Side-chain substitutions in a minibinder for carboxymethylenebutenolidase homolog

The target is carboxymethylenebutenolidase homolog from Xenopus tropicalis.

Target sequence: MANEACPCPCDIGDKIEYGAKGQEVQIEHIKAYVSKPHSSTDKAVIVVQDIFGWQLPNTRFMADLLTAHGYITICPDFFVGQEPWKPSNDRSTFTEWLQTRQATKVEKEINVVLKYLKEQCHVKKIGVIGFCWGGVVTHHLMLKYPELKAGVSFYGIIRDVEDRYNLLNPTLFIFAEMDHVIPLEQVSLLEEKLKVHSKVDFQVKVFPKQTHGFVHRKNEDINPEDKPFIEEARKNMLEWLHKYIN

Starting binder, the first template: SWVRRMVEAALGRSPENDSPLMERAIRLAERLGDRGWSILFYVTVTVLESGSPGALPDLLRRAREALEEERRAQ

Predicted structure:
Amino acid sequence: MANEACPCPCDIGDKIEYGAKGQEVQIEHIKAYVSKPHSSTDKAVIVVQDIFGWQLPNTRFMADLLTAHGYITICPDFFVGQEPWKPSNDRSTFTEWLQTRQATKVEKEINVVLKYLKEQCHVKKIGVIGFCWGGVVTHHLMLKYPELKAGVSFYGIIRDVEDRYNLLNPTLFIFAEMDHVIPLEQVSLLEEKLKVHSKVDFQVKVFPKQTHGFVHRKNEDINPEDKPFIEEARKNMLEWLHKYIN
Amino acid sequence: SWVRRMVEAALGRSPENDSPLMERAIRLAERLGDRGWSILFYVTVTVLESGSPGALPDLLRRAREALEEERRAQ
């Protein structure tokens, strides 16, 4: 039992016992994972992938978690058929790999997803969450898309742009204290500036002892010291979304 | 080295990128292994998604901090 929630990329074709409750669909030029609750709803959450792609089981588990709490969930392929990062890839190729997968170059994809949710799923309230690279996307989207009524960014690098504090709608930022990717001083500065500039609700939460990816890439069933923090972060996400896209 | 290739890809080749400071920064980042990867990931995303040119001093500072932490953990 201890390994059943292991973040192993195992089953693109096969369902994990508790995960992968949705379907892959084609939406115009992109594919997406869509998961719908049994009961009808007009509320949806867009789940934005990390560099490992829209098919990562850990990301689909988070989507299914949202579906279990009553949201239509969609995890689009924001790389648009381009290969996700693989742990086996030569690290020296990362910068070149990223040049065609920039977090701010998602307008075509997000517009297609928003149209799909409104027209095919009859959704009226839409939120967005995202992890790592998807956290950067989420922050960007909360600066540009007023249709997104709430956002939750997990461990997203904070872009050094002038408008980074001009949130359009309530945004929760979750970070890890021991994140070797994201400097804590940048997180502190984000919170300080948002307190001065934001015209909407926000929170910046730093989880002690946790590392980059802790909410979606760690298996809480084999990490008992991390489990309370992982569960709290997921609870904070759900409470935020419930408060603002209800 | 993999660090040099990442730096050159992100910032381009130039006299600044070939300087003794850049060479020192690359060697420092390579000693960090996975920490070096995390730092370069941060710098790369920051440069590409923000257009910020000031990646190298931050790389050196974070690399030095990480080495200090490693030394204390030993």

All structures and binding effects here are computed predictions, with no experiment behind them.

1. Q: What does R5T/A10H, in binder helix 1, do to predicted affinity?

A: It changes little, and the template stays. Binder Arg5 originally hydrogen-bonds to target Ser92, while binder Ala10 grazes target Thr95. The candidate cannot be placed reliably, so its new contacts are unknown.

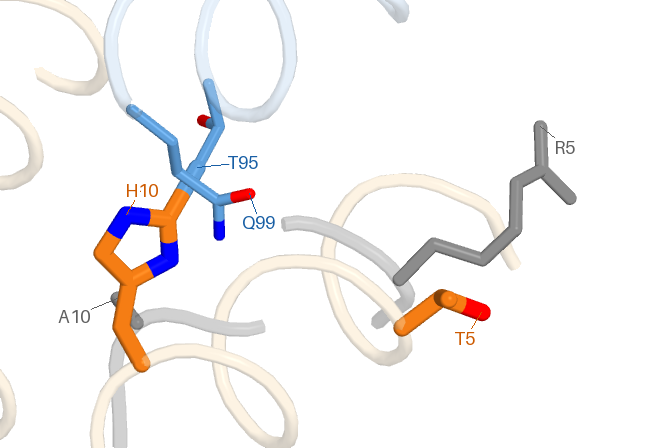
R5T/A10H near target Thr95 and Gln99, with the old binder overlaid on the new pose, old side chains gray, new ones orange and target residues blue. Only one of the repeated predictions is pictured each time, with dashes for its possible hydrogen bonds; some don't hold up in repeat predictions, and the text doesn't count them.

2. Q: How does G51D, in a binder loop, fare?

A: The calculation has no preference, so Gly51 is kept. The glycine has no lasting partner, whereas Asp51 rests against target Val161. Helix 1 gains contacts, but binder Glu49 loses its hydrogen bond to the target Thr104 backbone, and these shifts may cancel.

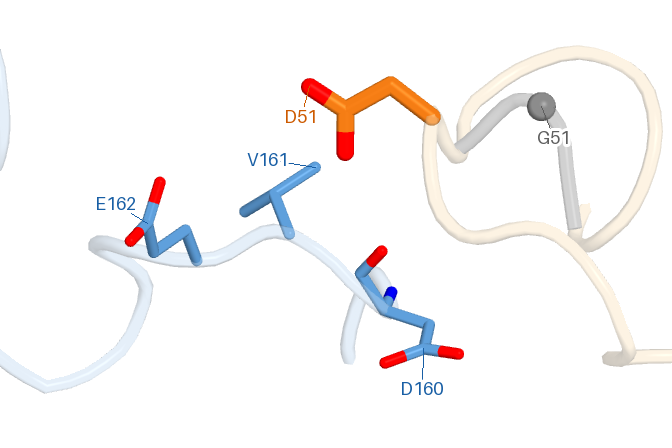
G51D with target Asp160, Val161 and Glu162.

3. Q: What follows from E49V/S52R, in binder helix 3 and the adjoining loop?

A: Predicted affinity falls, and both substitutions are dropped. In the template, Glu49 hydrogen-bonds to the target's Ala103 and Thr104 backbone and Thr104 side chain, while binder Ser52 brushes target Asp160. Valine cannot form those bonds, a plausible cause, but the new pose is uncertain and Arg52 may share responsibility.

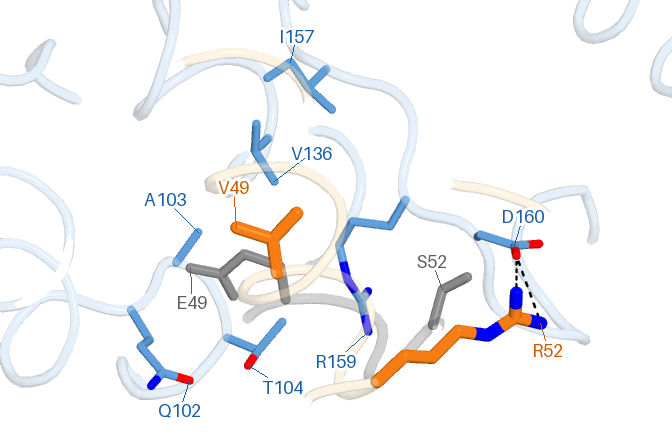
E49V/S52R with target Gln102, Ala103, Thr104, Arg159 and Asp160.

4. Q: Does R13L, in the loop after binder helix 1, matter?

A: Expected affinity stays level, and Arg13 remains. Neither side chain engages the target consistently, which probably explains why removing the charge matters little, although some helix 1 contacts rearrange.

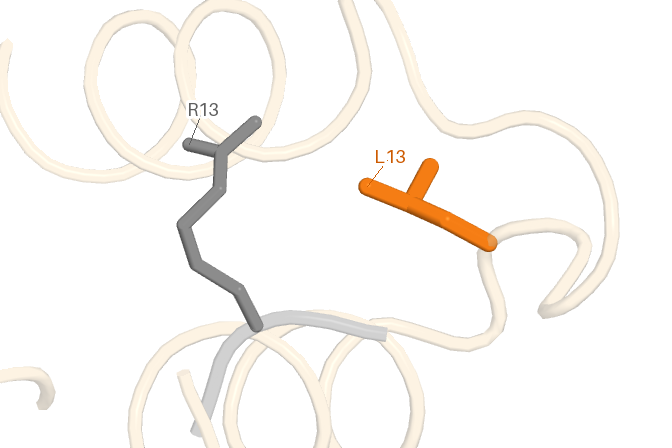
R13L, with the old binder overlaid on the new pose and no target residue near enough to draw.

5. Q: What is the effect of R5Y in binder helix 1?

A: Predicted affinity is about the same, so the template stands. Tyrosine gives up arginine's hydrogen bond to target Ser92 and only skims target Ser92 and Glu96. That bond seems dispensable, or is offset by gains such as binder Met6 meeting target Thr95.

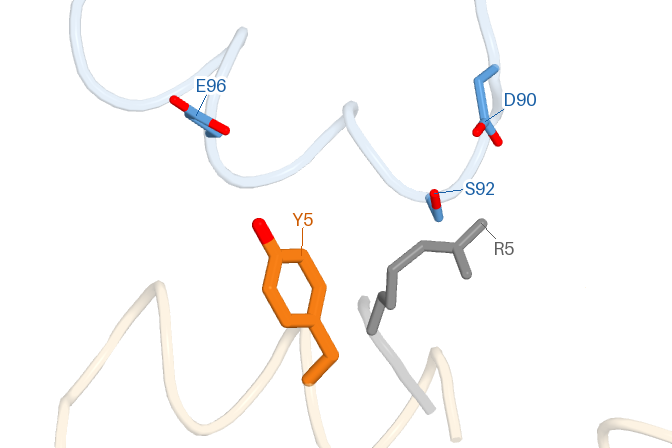
R5Y with target Asp90, Ser92 and Glu96.

6. Q: How does V45T/R62T, in binder helices 3 and 4, compare with the template?

A: It is neither favored nor disfavored by the calculation, and is set aside. Binder Val45 lies against target Ile157, and binder Arg62 hydrogen-bonds to the target backbone at His180 and Val181. Without a dependable pose for the candidate, contacts cannot explain the tie.

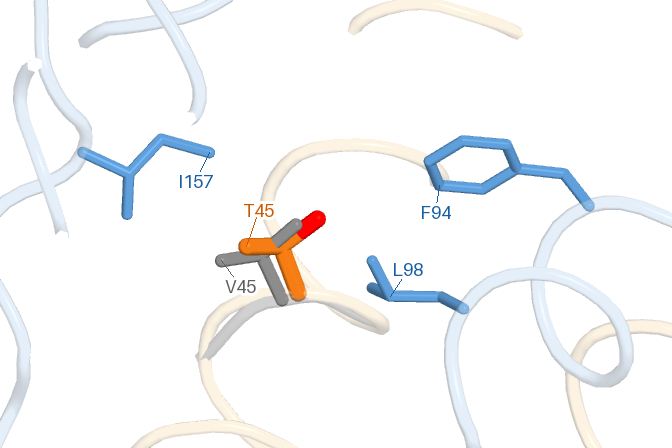
V45T with target Phe94, Leu98 and Ile157.

7. Q: What happens when L48V shortens a side chain in binder helix 3?

A: Predicted affinity rises sharply, and this candidate becomes the template. Leucine touches target Leu98 and Gln99; valine touches target Leu98 and Gln102. Binder Val45 also gains contact with target Phe94. The smaller nonpolar group may let the helix settle more snugly onto this hydrophobic patch.

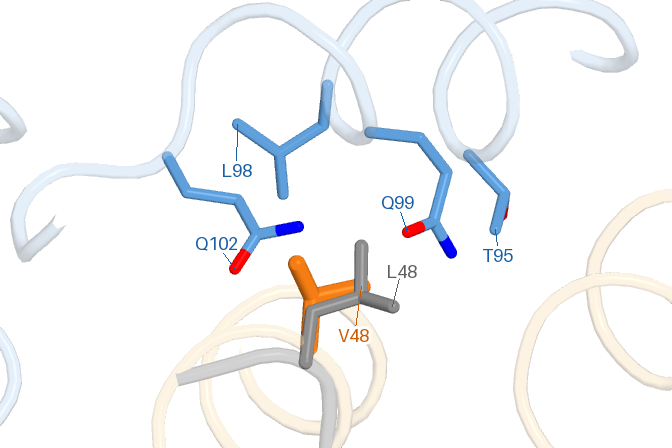
L48V with target Thr95, Leu98, Gln99 and Gln102.

8. Q: What does V48N, a polar substitution at the same position, do?

A: It is expected to reduce affinity, so Val48 stays. Asparagine still meets target Leu98 and Gln102, and even hydrogen-bonds to the Leu98 backbone, but binder Val45 loses target Phe94. New hydrogen bonds may not repay the looser packing and the cost of stripping water from an amide.

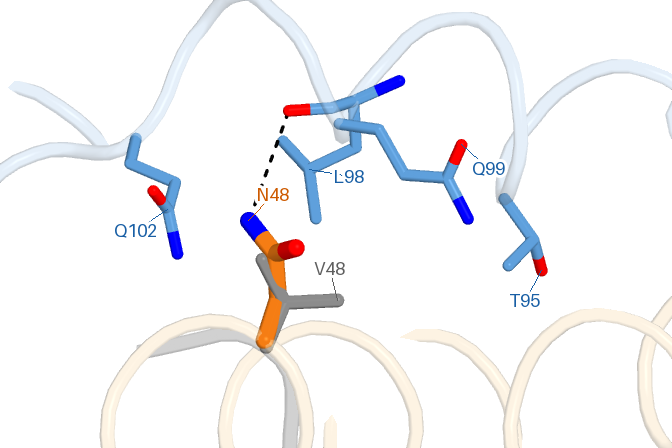
V48N with target Thr95, Leu98, Gln99 and Gln102.

9. Q: How does A9S/S38P, in binder helices 1 and 3, fare?

A: The pair is favored by the calculation and joins the template. Binder Ser9 sits against target Thr95, as alanine does. Binder Pro38 keeps serine's contacts with target His180 and Val181 and adds target Pro9, while binder Arg35 and Phe41 shed some contacts. Proline may offer a rigid, nonpolar surface early in the helix, but neither substitution is tested alone.

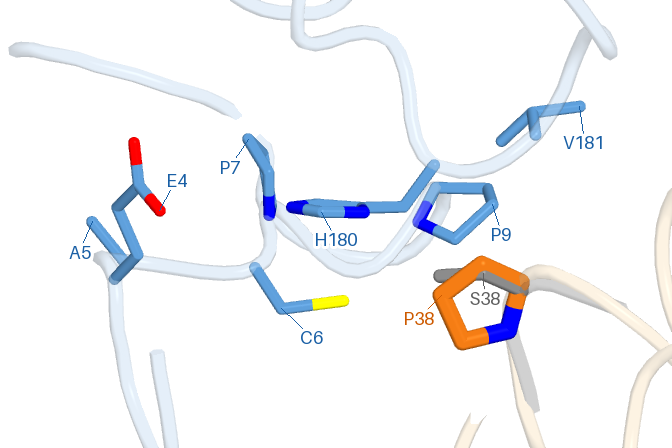
S38P with target Pro7, Pro9, His180 and Val181.

10. Q: What comes of placing an aromatic ring in binder helix 3 with V45F?

A: Predicted affinity falls steeply, and Val45 is retained. Valine fits against target Phe94, Leu98 and Ile157. Phenylalanine leaves Phe94 and reaches target Trp133 and Val136, while binder Trp2, Arg5 and Met6 lose contacts. The bulky ring probably shifts the binder at the expense of helix 1.

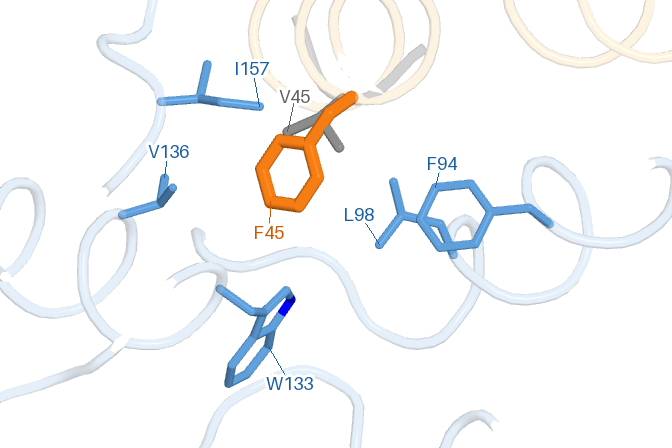
V45F with target Phe94, Leu98, Trp133, Val136 and Ile157.

11. Q: What if a helix 1 substitution accompanies it, as M6L/V45F?

A: This candidate is strongly disfavored by the calculation and is discarded. Binder Leu6 preserves methionine's contact with target Phe94, and its backbone hydrogen-bonds to target Thr95. Binder Phe45 again trades target Phe94 for Trp133 and Val136. Given candidate 10, the ring is the likely cause.

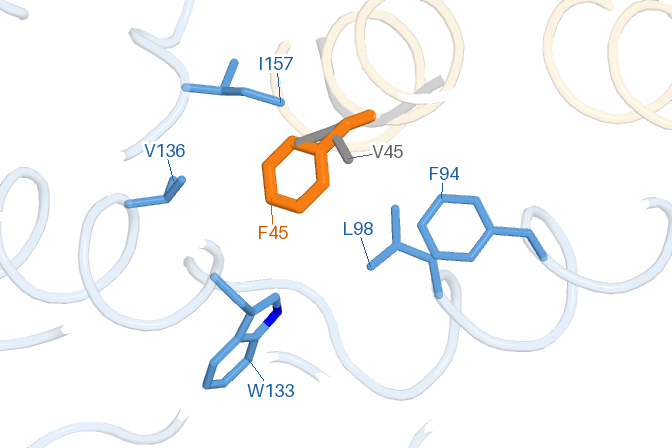
V45F in the M6L/V45F candidate, with target Phe94, Leu98, Trp133, Val136 and Ile157.

12. Q: What results when F41M/Y42N removes two rings from binder helix 3?

A: The pair is expected to enhance affinity and is carried forward. Binder Met41 keeps target Phe94 and Val181 but gives up phenylalanine's contacts with target Pro9 and Ile157. Binder Asn42 retains tyrosine's contacts with target Ile157 and Val181, loses Pro183, and hydrogen-bonds to the target's Val181 backbone and Gln186. A flexible chain beside a small polar one may suit this partly polar surface, though their contributions cannot be separated.

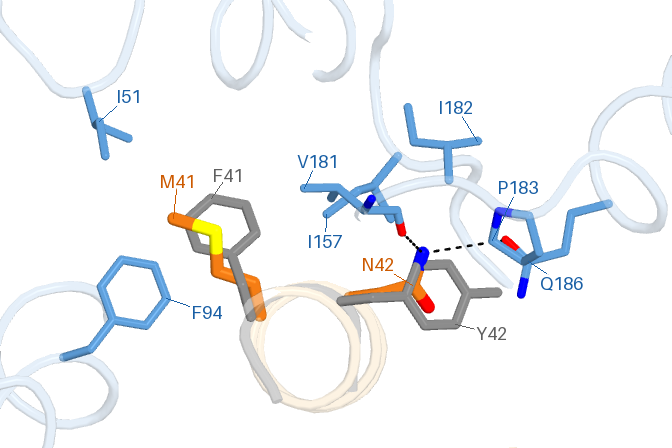
F41M/Y42N with target Phe94, Ile157, Val181, Pro183 and Gln186.

13. Q: How does the conservative pair R5K/M6L, in binder helix 1, compare?

A: Predicted affinity rises slightly, and both enter the template. Binder Lys5 stays against target Ser92 but lacks the salt bridge that Arg5 makes to target Glu96 in the preceding template. Binder Leu6 only grazes target Phe94, which methionine contacts more fully. Elsewhere, binder Ser9 gains a hydrogen bond to target Thr95, and binder Trp37 meets target Trp85. The small benefit may be indirect and cannot be assigned to either substitution.

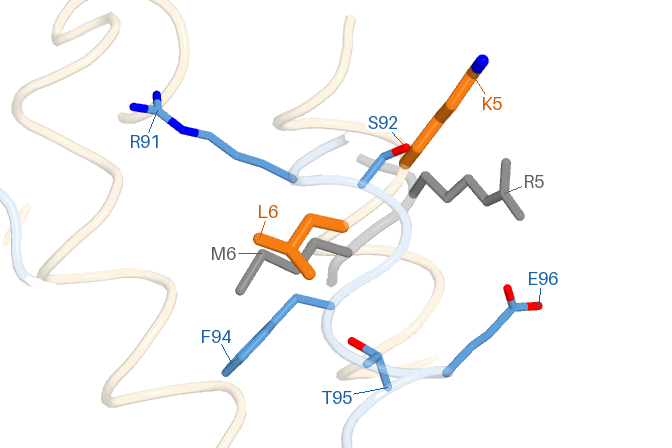
R5K/M6L with target Arg91, Ser92, Phe94, Thr95 and Glu96.

14. Q: What does T44V/D58R, in binder helices 3 and 4, do?

A: Computed affinity hardly moves, and the template is unchanged. Binder Val44 touches target Phe94 and Thr95 just as the similarly shaped threonine does. Binder Asp58 has no stable partner in this template, and Arg58 only brushes target Asp160 and Gln186. Similar packing at one site and little contact at the other may explain the tie.

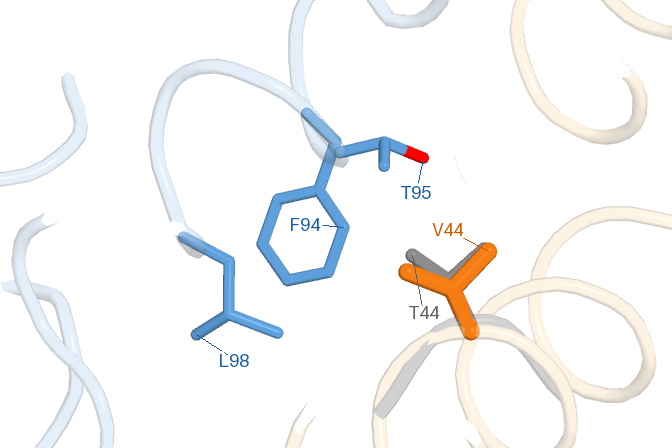
T44V with target Phe94, Thr95 and Leu98.

The best design is candidate 13, which carries R5K/M6L/A9S/S38P/F41M/Y42N/L48V and is strongly favored over the start by the calculation, with a confidently modelled interface.

Its sequence: SWVRKLVESALGRSPENDSPLMERAIRLAERLGDRGWPILMNVTVTVVESGSPGALPDLLRRAREALEEERRAQ

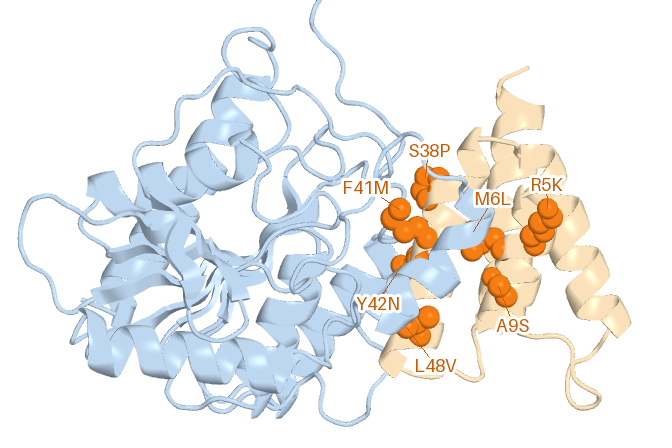
The whole final complex, with the target pale blue, the binder pale orange and side chains that differ from the start as orange spheres.

The predictions favor an interface carried by binder helix 3. Its Trp37, Met41, Thr44, Val45 and Val48 cover the target surface around Phe94 and Leu98. Compact nonpolar side chains suit binder positions 45 and 48, with valine at 48 giving the clearest single gain. Near target Val181, the calculation favors binder Pro38, Met41 and Asn42, each tested only within a pair.

Polar contacts surround this patch. Binder Glu49 hydrogen-bonds to target Ala103 and Thr104, while binder Asp34 and Arg61, neither of them varied, form salt bridges with target Arg91 and Glu185, respectively. Binder positions 5, 13 and 51 appear more tolerant. The predictions argue against a bulky ring at 45, leucine or asparagine at 48 and, less certainly, removing the hydrogen-bonding side chain at 49.